Mutating a nanobody against a Bro-N domain-containing protein

The starting design is a 126-residue nanobody that sits against a Bro-N domain-containing protein from the Bacillus cereus group, mainly through its long CDR3 loop. All structures and binding changes here come from a model's prediction for each variant, and none is measured.

Target sequence: MEKLQVFNHSEFGLLRVIQLDGQEMFDLENAAWSLGYTKVAKGRMYLRKDRINKVIQKADISVVVRDGQPYITEDGLYEFIFEAGTDKSK

Starting nanobody: QVQLQESGGGLVQAGGSLRLSCAASGNTRRIAEMGWYRQAPGKERELVASISSDGSTNYADSVKGRFTISRDNAKNTVYLQMNSLKPEDTAVYYCAASLFVSRRNRDDSAGSWAYWGQGTQVTVSS

Here is the predicted structure of the unmutated complex.
């Protein structure tokens, strides 16, 4: 049974976390918003699903879906951080 | 990589039914969501229905109540049951897959999906 918790990560602030099969899994939707994987279109802000899919594909990240929410490992989360910073530094 | 293959398209009279299938192969364990898009001549490709790996579904308003998306995880296959078909349902139907799913503020544009099938024609005669 998964328990939902809020985790204060040193780099991302508050992230939703669950325990799944003895492993901490982080809410990717929550993280993607915080990391700026977003765009503005028609006066609304949306997640950049194209960028997110590319990162998942490039880094071979495993995404687990529970109650319609996507979760990833901490290693996966750091890959999203890296890709976000790489875009900014260029 | 992931490959998607549609089947089940064809010609049907208005009021009839068709069932589309999309078989996924390759590196399918990372698929978070699969869906059906359609494109009528001269129009943009539009989302029809989608289903996440946990079974959650989403439907376009124009098909709600007539179309049902379902998934057979053992076969890595997604189905679109299309009932009460209308001439405006005539289009090429494409299967798509994404490695990410979002419940809010979704970008349903075609460019936001990672993998696509080649499409299957559905023609509904009046």
């Amino acid at each position: 049974m998964e328990k939902l918790q809020v985790f204060n990560h040193s780099e991302f602030g508050l992230l939703r976390v669950i325990q799944l099969d003895g492993q901490e899994m982080f809410d990717l939707e929550n993280a993607a918003w915080s990391l700026g994987y977003t765009k503005v279109a028609k006066g609304r802000m949306y997640l950049r699903k194209d960028r997110i899919n590319k990162v998942i594909q490039k880094a071979d990240i495993s995404v687990v879906v529970r109650d319609g929410q996507p979760y990833i490992t901490e290693d996966g989360l750091y890959e999203f951080i890296f890709e976000a910073g790489t875009d900014k530094s260029k | 990589q992931v490959q998607l293959q549609e089947s089940g398209g064809g010609l049907v009279q208005a009021g009839g039914s068709l069932r589309l299938s999309c078989a996924a192969s390759g590196n399918t364990r990372r698929i978070a969501e699969m869906g059906w898009y359609r494109q009528a001549p001269g129009k943009e490709r539009e989302l029809v229905a989608s289903i996440s790996s946990d079974g959650s579904t989403n439907y376009a308003d124009s098909v709600k109540g007539r179309f049902t998306i379902s998934r057979d995880n053992a076969k890595n296959t997604v189905y679109l049951q299309m009932n009460s078909l209308k001439p405006e349902d005539t289009a090429v139907y494409y299967c798509a897959a994404s490695l990410f799913v979002s419940r809010r503020n979704r970008d349903d544009s075609a460019g936001s999906w990672a993998y696509w099938g080649q499409g299957t024609q559905v023609t509904v005669s009046s």

Numbering runs sequentially along each chain, without an antibody scheme. The nanobody's Phe100 rests on target Leu28, Leu47, Ile52 and Pro70, while its neighbour Leu99 lies against a target helix. Several CDR3 hydrogen bonds converge on that helix's Asn53, and CDR2 meets the target around Asp67 and Gly68. Each round mutates the parent sequence, meaning the best nanobody so far.

Round 1. Arg103 lies against target Asp67 and Gly68, hydrogen bonding to the Asp67 backbone. Ser112 touches target Lys49 and bonds through its backbone to Asn53. Would Arg103Tyr with Ser112Asn help or hurt the interaction?

Result: Hurt, by prediction, so the parent stays. The model cannot place this variant reliably. Losing arginine's hydrogen bond may matter, but either mutation could be responsible.

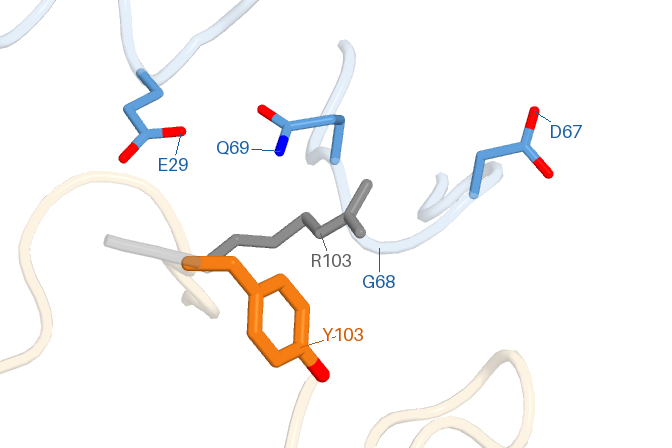
Arg103Tyr near target Glu29, Asp67, Gly68 and Gln69, with the old side chain gray, the new one orange and target residues blue. Throughout, dashed lines are the polar contacts of just the one model drawn; the description keeps to bonds found in a majority of the models.

Round 2. Arg30 in CDR1 forms a salt bridge with target Asp60, and Ser98 in CDR3 hydrogen bonds to target Asn53. Does Arg30Lys with Ser98Asn strengthen or weaken the complex?

Result: It does neither in the model, and the parent is kept. Lys30 preserves the salt bridge and hydrogen bonds along target Asp60 to Ser62, while Asn98 still bonds to target Asn53. Losses elsewhere, including the bridge from nanobody Glu33 to target Lys49, may offset the gains.

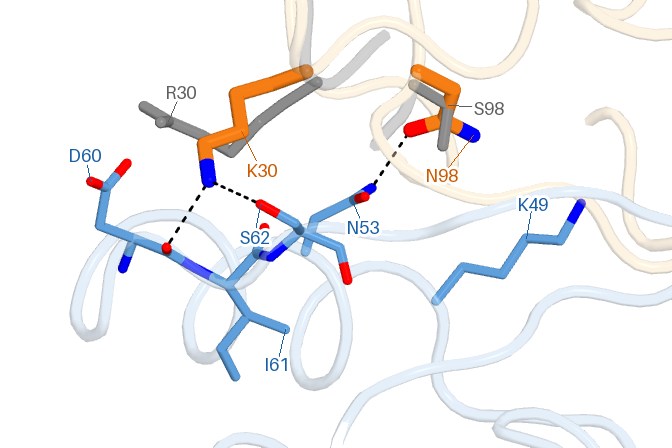
Arg30Lys and Ser98Asn with target Lys49, Asn53 and Asp60 to Ser62.

Round 3. Ala114, late in CDR3, touches target Asn53. Is Ala114Leu deleterious to binding?

Result: No; it is predicted to be advantageous, and it joins the parent sequence. Leu114 reaches both Asn53 and Gln57, a turn apart on the target helix. The longer nonpolar side chain probably covers surface that alanine leaves open.

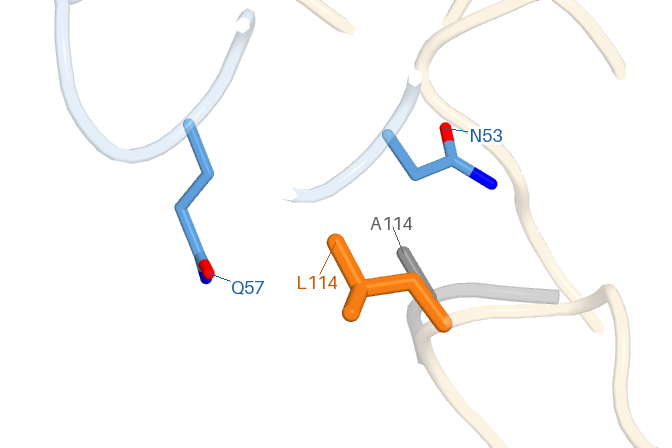
Ala114Leu beside target Asn53 and Gln57.

Round 4. Leu114 now spans target Asn53 and Gln57. True or false: relative to the parent sequence, Leu114Asn would favor binding.

Result: False; it is expected to disfavor binding, so leucine stays. Asn114 hydrogen bonds to both residues, and nanobody Arg104 gains a salt bridge to target Glu29, but the packing against Gln57 goes. Polar groups must shed water to pair up, so the new bonds may not repay that loss in this parent.

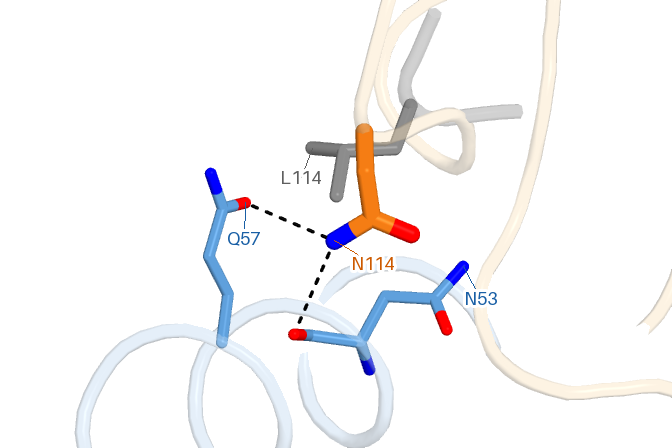
Leu114Asn beside target Asn53 and Gln57.

Round 5. Asp54 in CDR2 touches target Val65 and hydrogen bonds to the backbone of Asp67 and Gly68. Does Asp54Phe render the nanobody less effective at binding?

Result: Yes, far less effective in the prediction, and it is dropped. No dependable arrangement of the complex emerges. A carboxylate can accept hydrogen bonds from backbone amides and a phenyl ring cannot, which likely explains the loss.

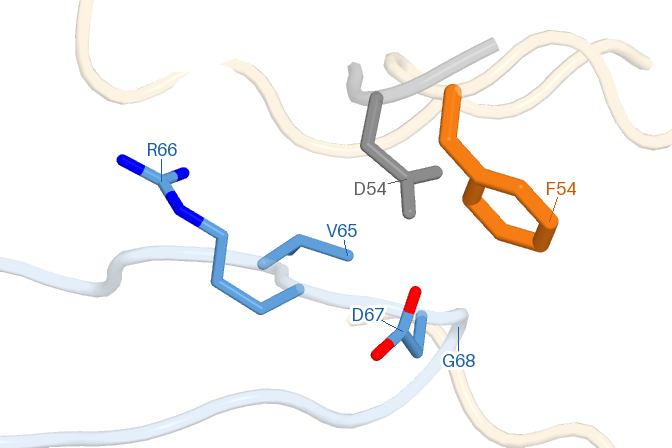
Asp54Phe with target Val65, Arg66, Asp67 and Gly68.

Round 6. Ser53 only grazes target Val65, while Asp54 holds the target's loop backbone. Where does Ser53Val with Asp54Trp belong: stronger binder, weaker binder, or no change?

Result: A much weaker predicted binder, with no trustworthy placement, so the parent stands. Valine's share is unknown, but another aromatic replacement faring badly suggests that position 54 needs a small hydrogen bond acceptor.

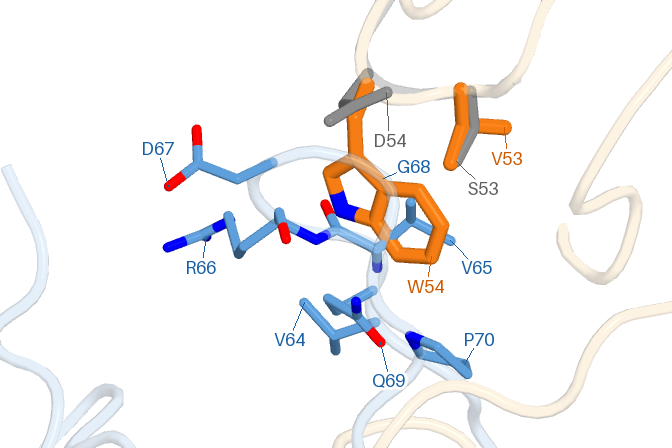
Ser53Val and Asp54Trp laid onto the parent's pose, beside target Val64 to Pro70.

Round 7. Ser98 hydrogen bonds to target Asn53, and Ser109 just brushes target Lys39. Would Ser98Ala with Ser109Thr help or hurt the interaction?

Result: Hurt badly, according to the model, which settles on no clear binding mode. Neither is kept. Alanine cannot make the side-chain bond that serine and asparagine both offer at position 98, a plausible cause, though the threonine may contribute.

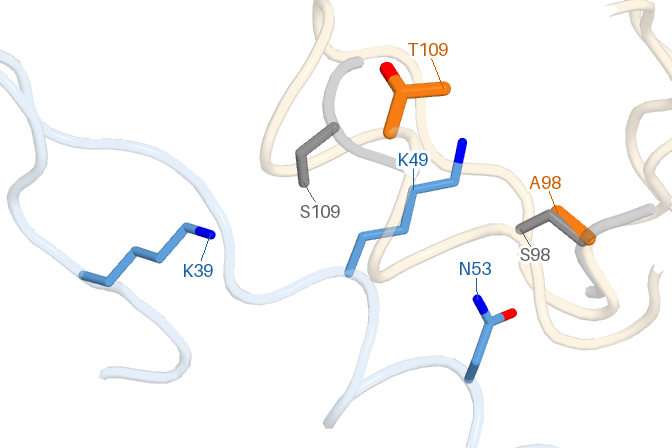
Ser98Ala and Ser109Thr laid onto the parent's pose, with target Lys39, Lys49 and Asn53.

Round 8. Arg104 makes only marginal contact with target Glu29, while Leu114 rests on target Asn53 and Gln57. Does Arg104Lys with Leu114His strengthen or weaken the complex?

Result: It greatly weakens the predicted complex and is discarded. The geometry is too uncertain to read. Since lysine preserves the charge, suspicion leans toward the polar ring replacing leucine, but the two effects are not separated.

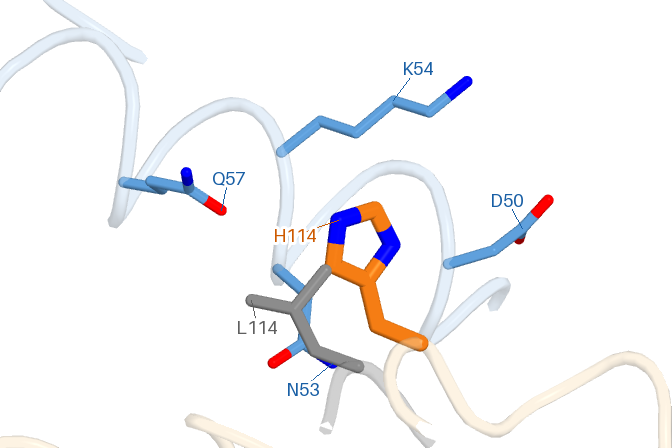
Leu114His among target Asp50, Asn53, Lys54 and Gln57.

Round 9. In this parent, Arg30 lies along target Asp60 to Ser62, keeping its salt bridge. Leu99 presses against target Ile56 and Gln57, its backbone bonded to Asn53. Is Arg30Lys with Leu99Asp deleterious to binding?

Result: Yes, severely so by prediction, and the parent is unchanged. The nanobody finds no convincing position. Lys30 is tolerated in round 2, which points toward the aspartate.

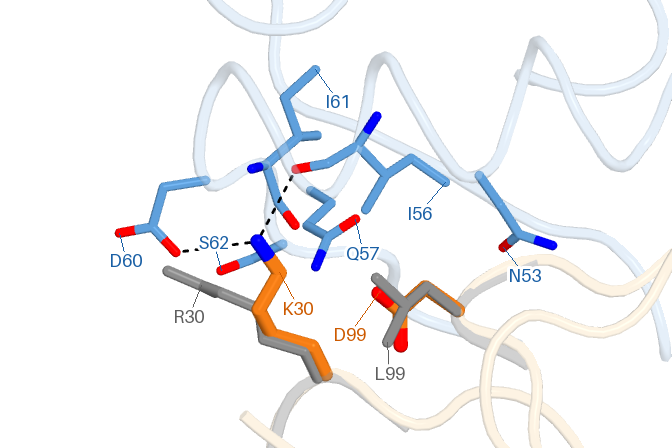
Arg30Lys and Leu99Asp with target Asn53, Ile56, Gln57 and Asp60 to Ser62.

Round 10. Leu99 still covers target Ile56 and Gln57. True or false: Leu99Asp alone would favor binding.

Result: False; it strongly disfavors computed binding, again leaving the docking unresolved, so leucine remains. This mutation is enough to produce a large loss by itself. A short, charged side chain probably suits the nonpolar surface of target Ile56 poorly.

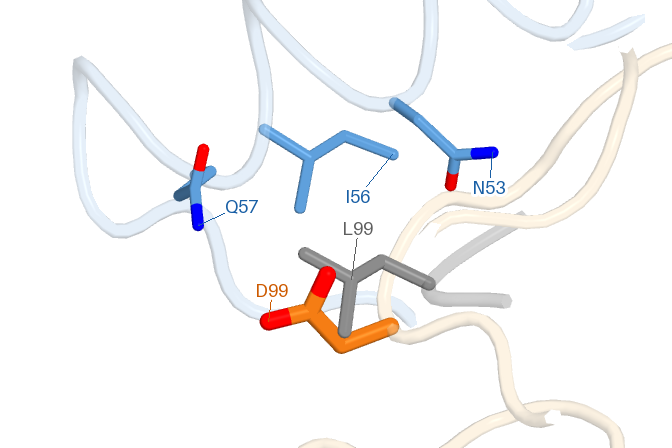
Leu99Asp laid onto the parent's pose, against target Asn53, Ile56 and Gln57.

Round 11. Asn105 touches target Trp33 and hydrogen bonds to the Met45 backbone. Ser112 contacts target Lys49 and, through its backbone, Asn53. Does Asn105His with Ser112Gly render the nanobody less effective at binding?

Result: No, more effective in the model, and both enter the parent sequence. His105 nestles against target Glu29, Trp33 and Leu47, with a backbone bond to Glu29. Gly112 gives up target Lys49 but keeps the Asn53 bond. The histidine ring may fit its largely nonpolar patch better, or glycine may relax the loop; neither can be credited alone.

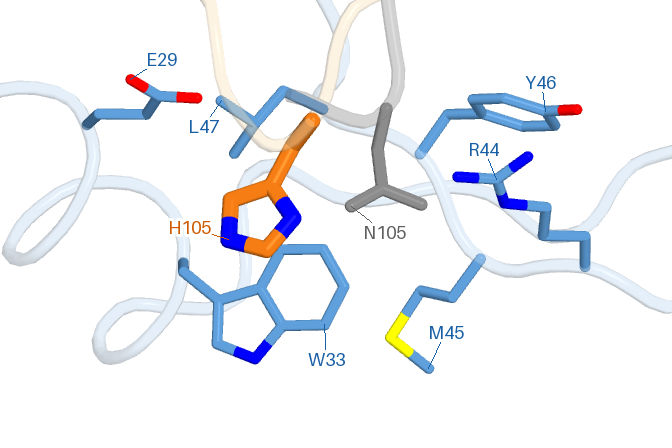
Asn105His with target Glu29, Trp33 and Arg44 to Leu47.

Round 12. Leu99 retains its contacts with target Asn53, Ile56 and Gln57. Which bin fits Leu99Val: stronger binder, weaker binder, or no change?

Result: Weaker binder, by a wide predicted margin, and it is not adopted. There is no reliable structure to inspect. Valine is nonpolar but shorter and branched nearer the backbone, so reach and shape seem to matter here too.

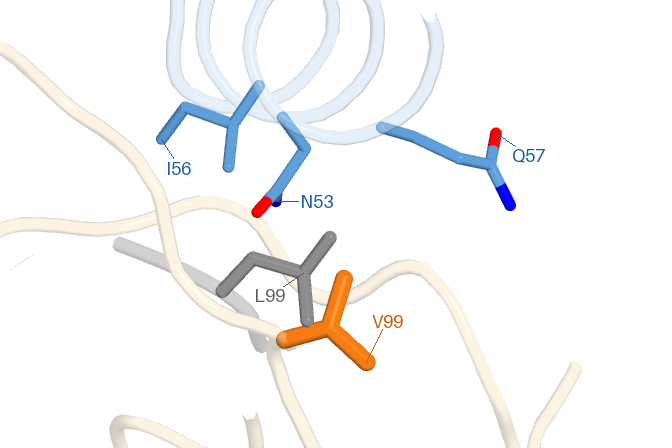
Leu99Val laid onto the parent's pose, against target Asn53, Ile56 and Gln57.

Round 13. Leu99 lies on the target helix, and Phe100 is now surrounded by target Leu28, Leu47, Lys49, Ile52, Ile56 and Pro70. Would Leu99Tyr with Phe100Tyr help or hurt the interaction?

Result: Hurt, the model predicts, so neither carries forward. Tyr99 keeps leucine's contacts. Tyr100 gains hydrogen bonds to target Glu29 and Lys49 but loses Leu47, Ile56 and Pro70. Its hydroxyl may draw the ring out of its nonpolar seat, although Tyr99 could share the blame.

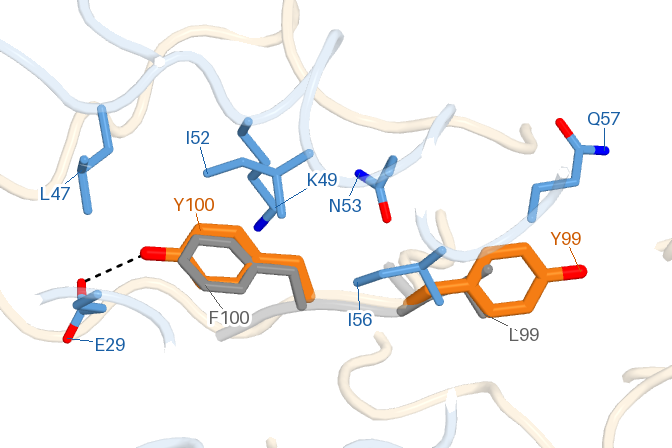
Leu99Tyr and Phe100Tyr with target Glu29, Leu47, Lys49, Ile52 and Ile56.

Round 14. His105 sits against target Glu29, Trp33 and Leu47, and Leu114 against target Asn53 and Gln57. Does His105Asn with Leu114Asp strengthen or weaken the complex?

Result: It sharply weakens the modelled complex, leaving no credible placement, and the parent holds. Asn105 is compatible with docking in earlier parents, so a charge in place of leucine is the likelier main cause, perhaps compounded by losing the ring.

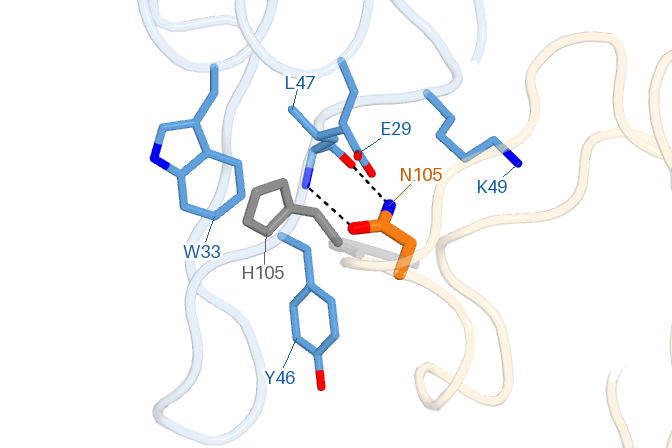
His105Asn with target Glu29, Trp33, Tyr46, Leu47 and Lys49.

Round 15. Met34 in CDR1 has no consistent target contact, and Ser56 in CDR2 only skims target Asp67 and Gly68. Is Met34Tyr with Ser56Ile deleterious to binding?

Result: No; the pair is predicted to be advantageous and passes into the parent sequence. The nanobody's new Ile56 leans on target Asp67 and Gly68, while its Tyr34 makes no lasting contact. Nanobody Asp54 now also touches target Arg66, and His105 pairs backbone to backbone with target Leu47, though some contacts with target Glu29 go. Fuller coverage of the target loop is a likely reason, but tyrosine could help indirectly.

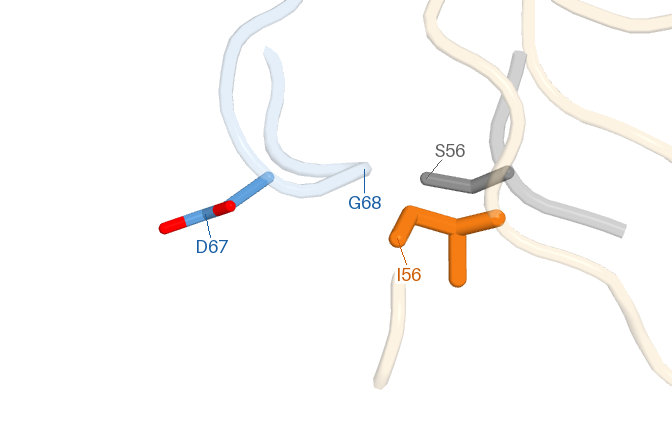
Ser56Ile beside target Asp67 and Gly68.

Round 16. Ala32 in CDR1 scarcely reaches target Val65. True or false: Ala32Asn would favor binding.

Result: False; predicted binding is essentially unaffected, and alanine stays. Asn32 contacts target Val65 and hydrogen bonds to the Val63 backbone, while nanobody Arg30 loses its bond to the target's Ile61 backbone. The changes may simply cancel.

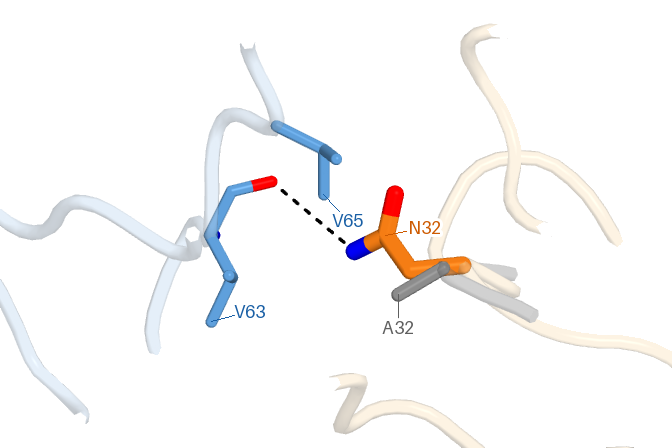
Ala32Asn beside target Val63 and Val65.

Round 17. Gly111 lies at the fringe of target Asp50, and Leu114 now rests on target Asn53 alone. Does Gly111Ser with Leu114Asn render the nanobody less effective at binding?

Result: No; it is about equally effective in the model, and the parent is retained. Ser111 brushes target Lys39. Asn114 touches and hydrogen bonds to target Asn53, which loses its bond to the nanobody's Leu99 backbone. Unlike in round 4, leucine has no packing against target Gln57 to forfeit, which may explain the milder outcome, though serine could also compensate.

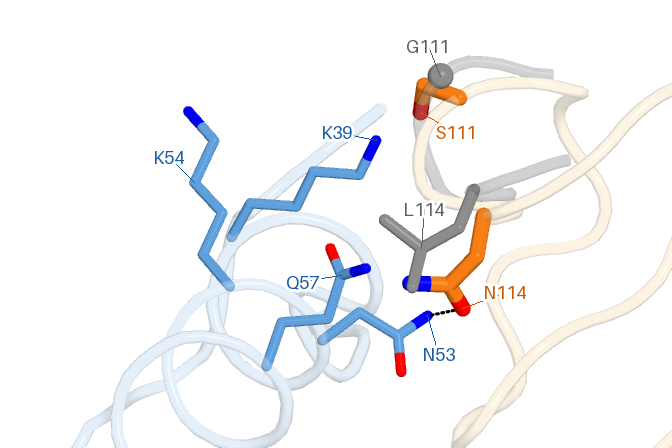
Gly111Ser and Leu114Asn with target Lys39, Asn53, Lys54 and Gln57.

The best design overall comes from round 15 and carries Met34Tyr, Ser56Ile, Asn105His, Ser112Gly and Ala114Leu. It is predicted to bind far better than the starting nanobody, and its interface is modelled with confidence.

Final nanobody: QVQLQESGGGLVQAGGSLRLSCAASGNTRRIAEYGWYRQAPGKERELVASISSDGITNYADSVKGRFTISRDNAKNTVYLQMNSLKPEDTAVYYCAASLFVSRRHRDDSAGGWLYWGQGTQVTVSS

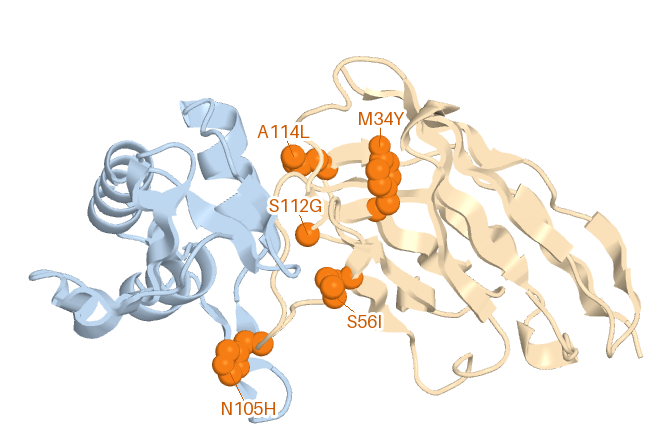
The whole final complex, with the target pale blue, the nanobody pale orange and side chains that differ from the start as orange spheres.

For this target, the predictions favor a nonpolar centre on the binder: Leu99 against target Ile56 and Gln57, and Phe100 in the patch formed by target Leu28, Leu47, Ile52 and Pro70. Around it they favor hydrogen bonds from Ser98 and the CDR3 backbone to target Asn53, and from Asp54 to the target backbone at Asp67 and Gly68. Salt bridges link binder Arg30, Glu33, Arg104 and Asp107 to target Asp60, Lys49, Glu29 and Lys39, respectively.

At the edges, they favor side chains that add packing: leucine at binder position 114, histidine at 105 (tested with Gly112) and isoleucine at 56 (tested with Tyr34). They argue against aromatic rings at 54 and short or acidic side chains at 99. Less certainly, because the evidence comes from paired mutations, they disfavor alanine at 98, tyrosine at 100, and histidine or aspartate at 114. Extra hydrogen bonds bring no predicted benefit here when they come at the expense of good nonpolar packing.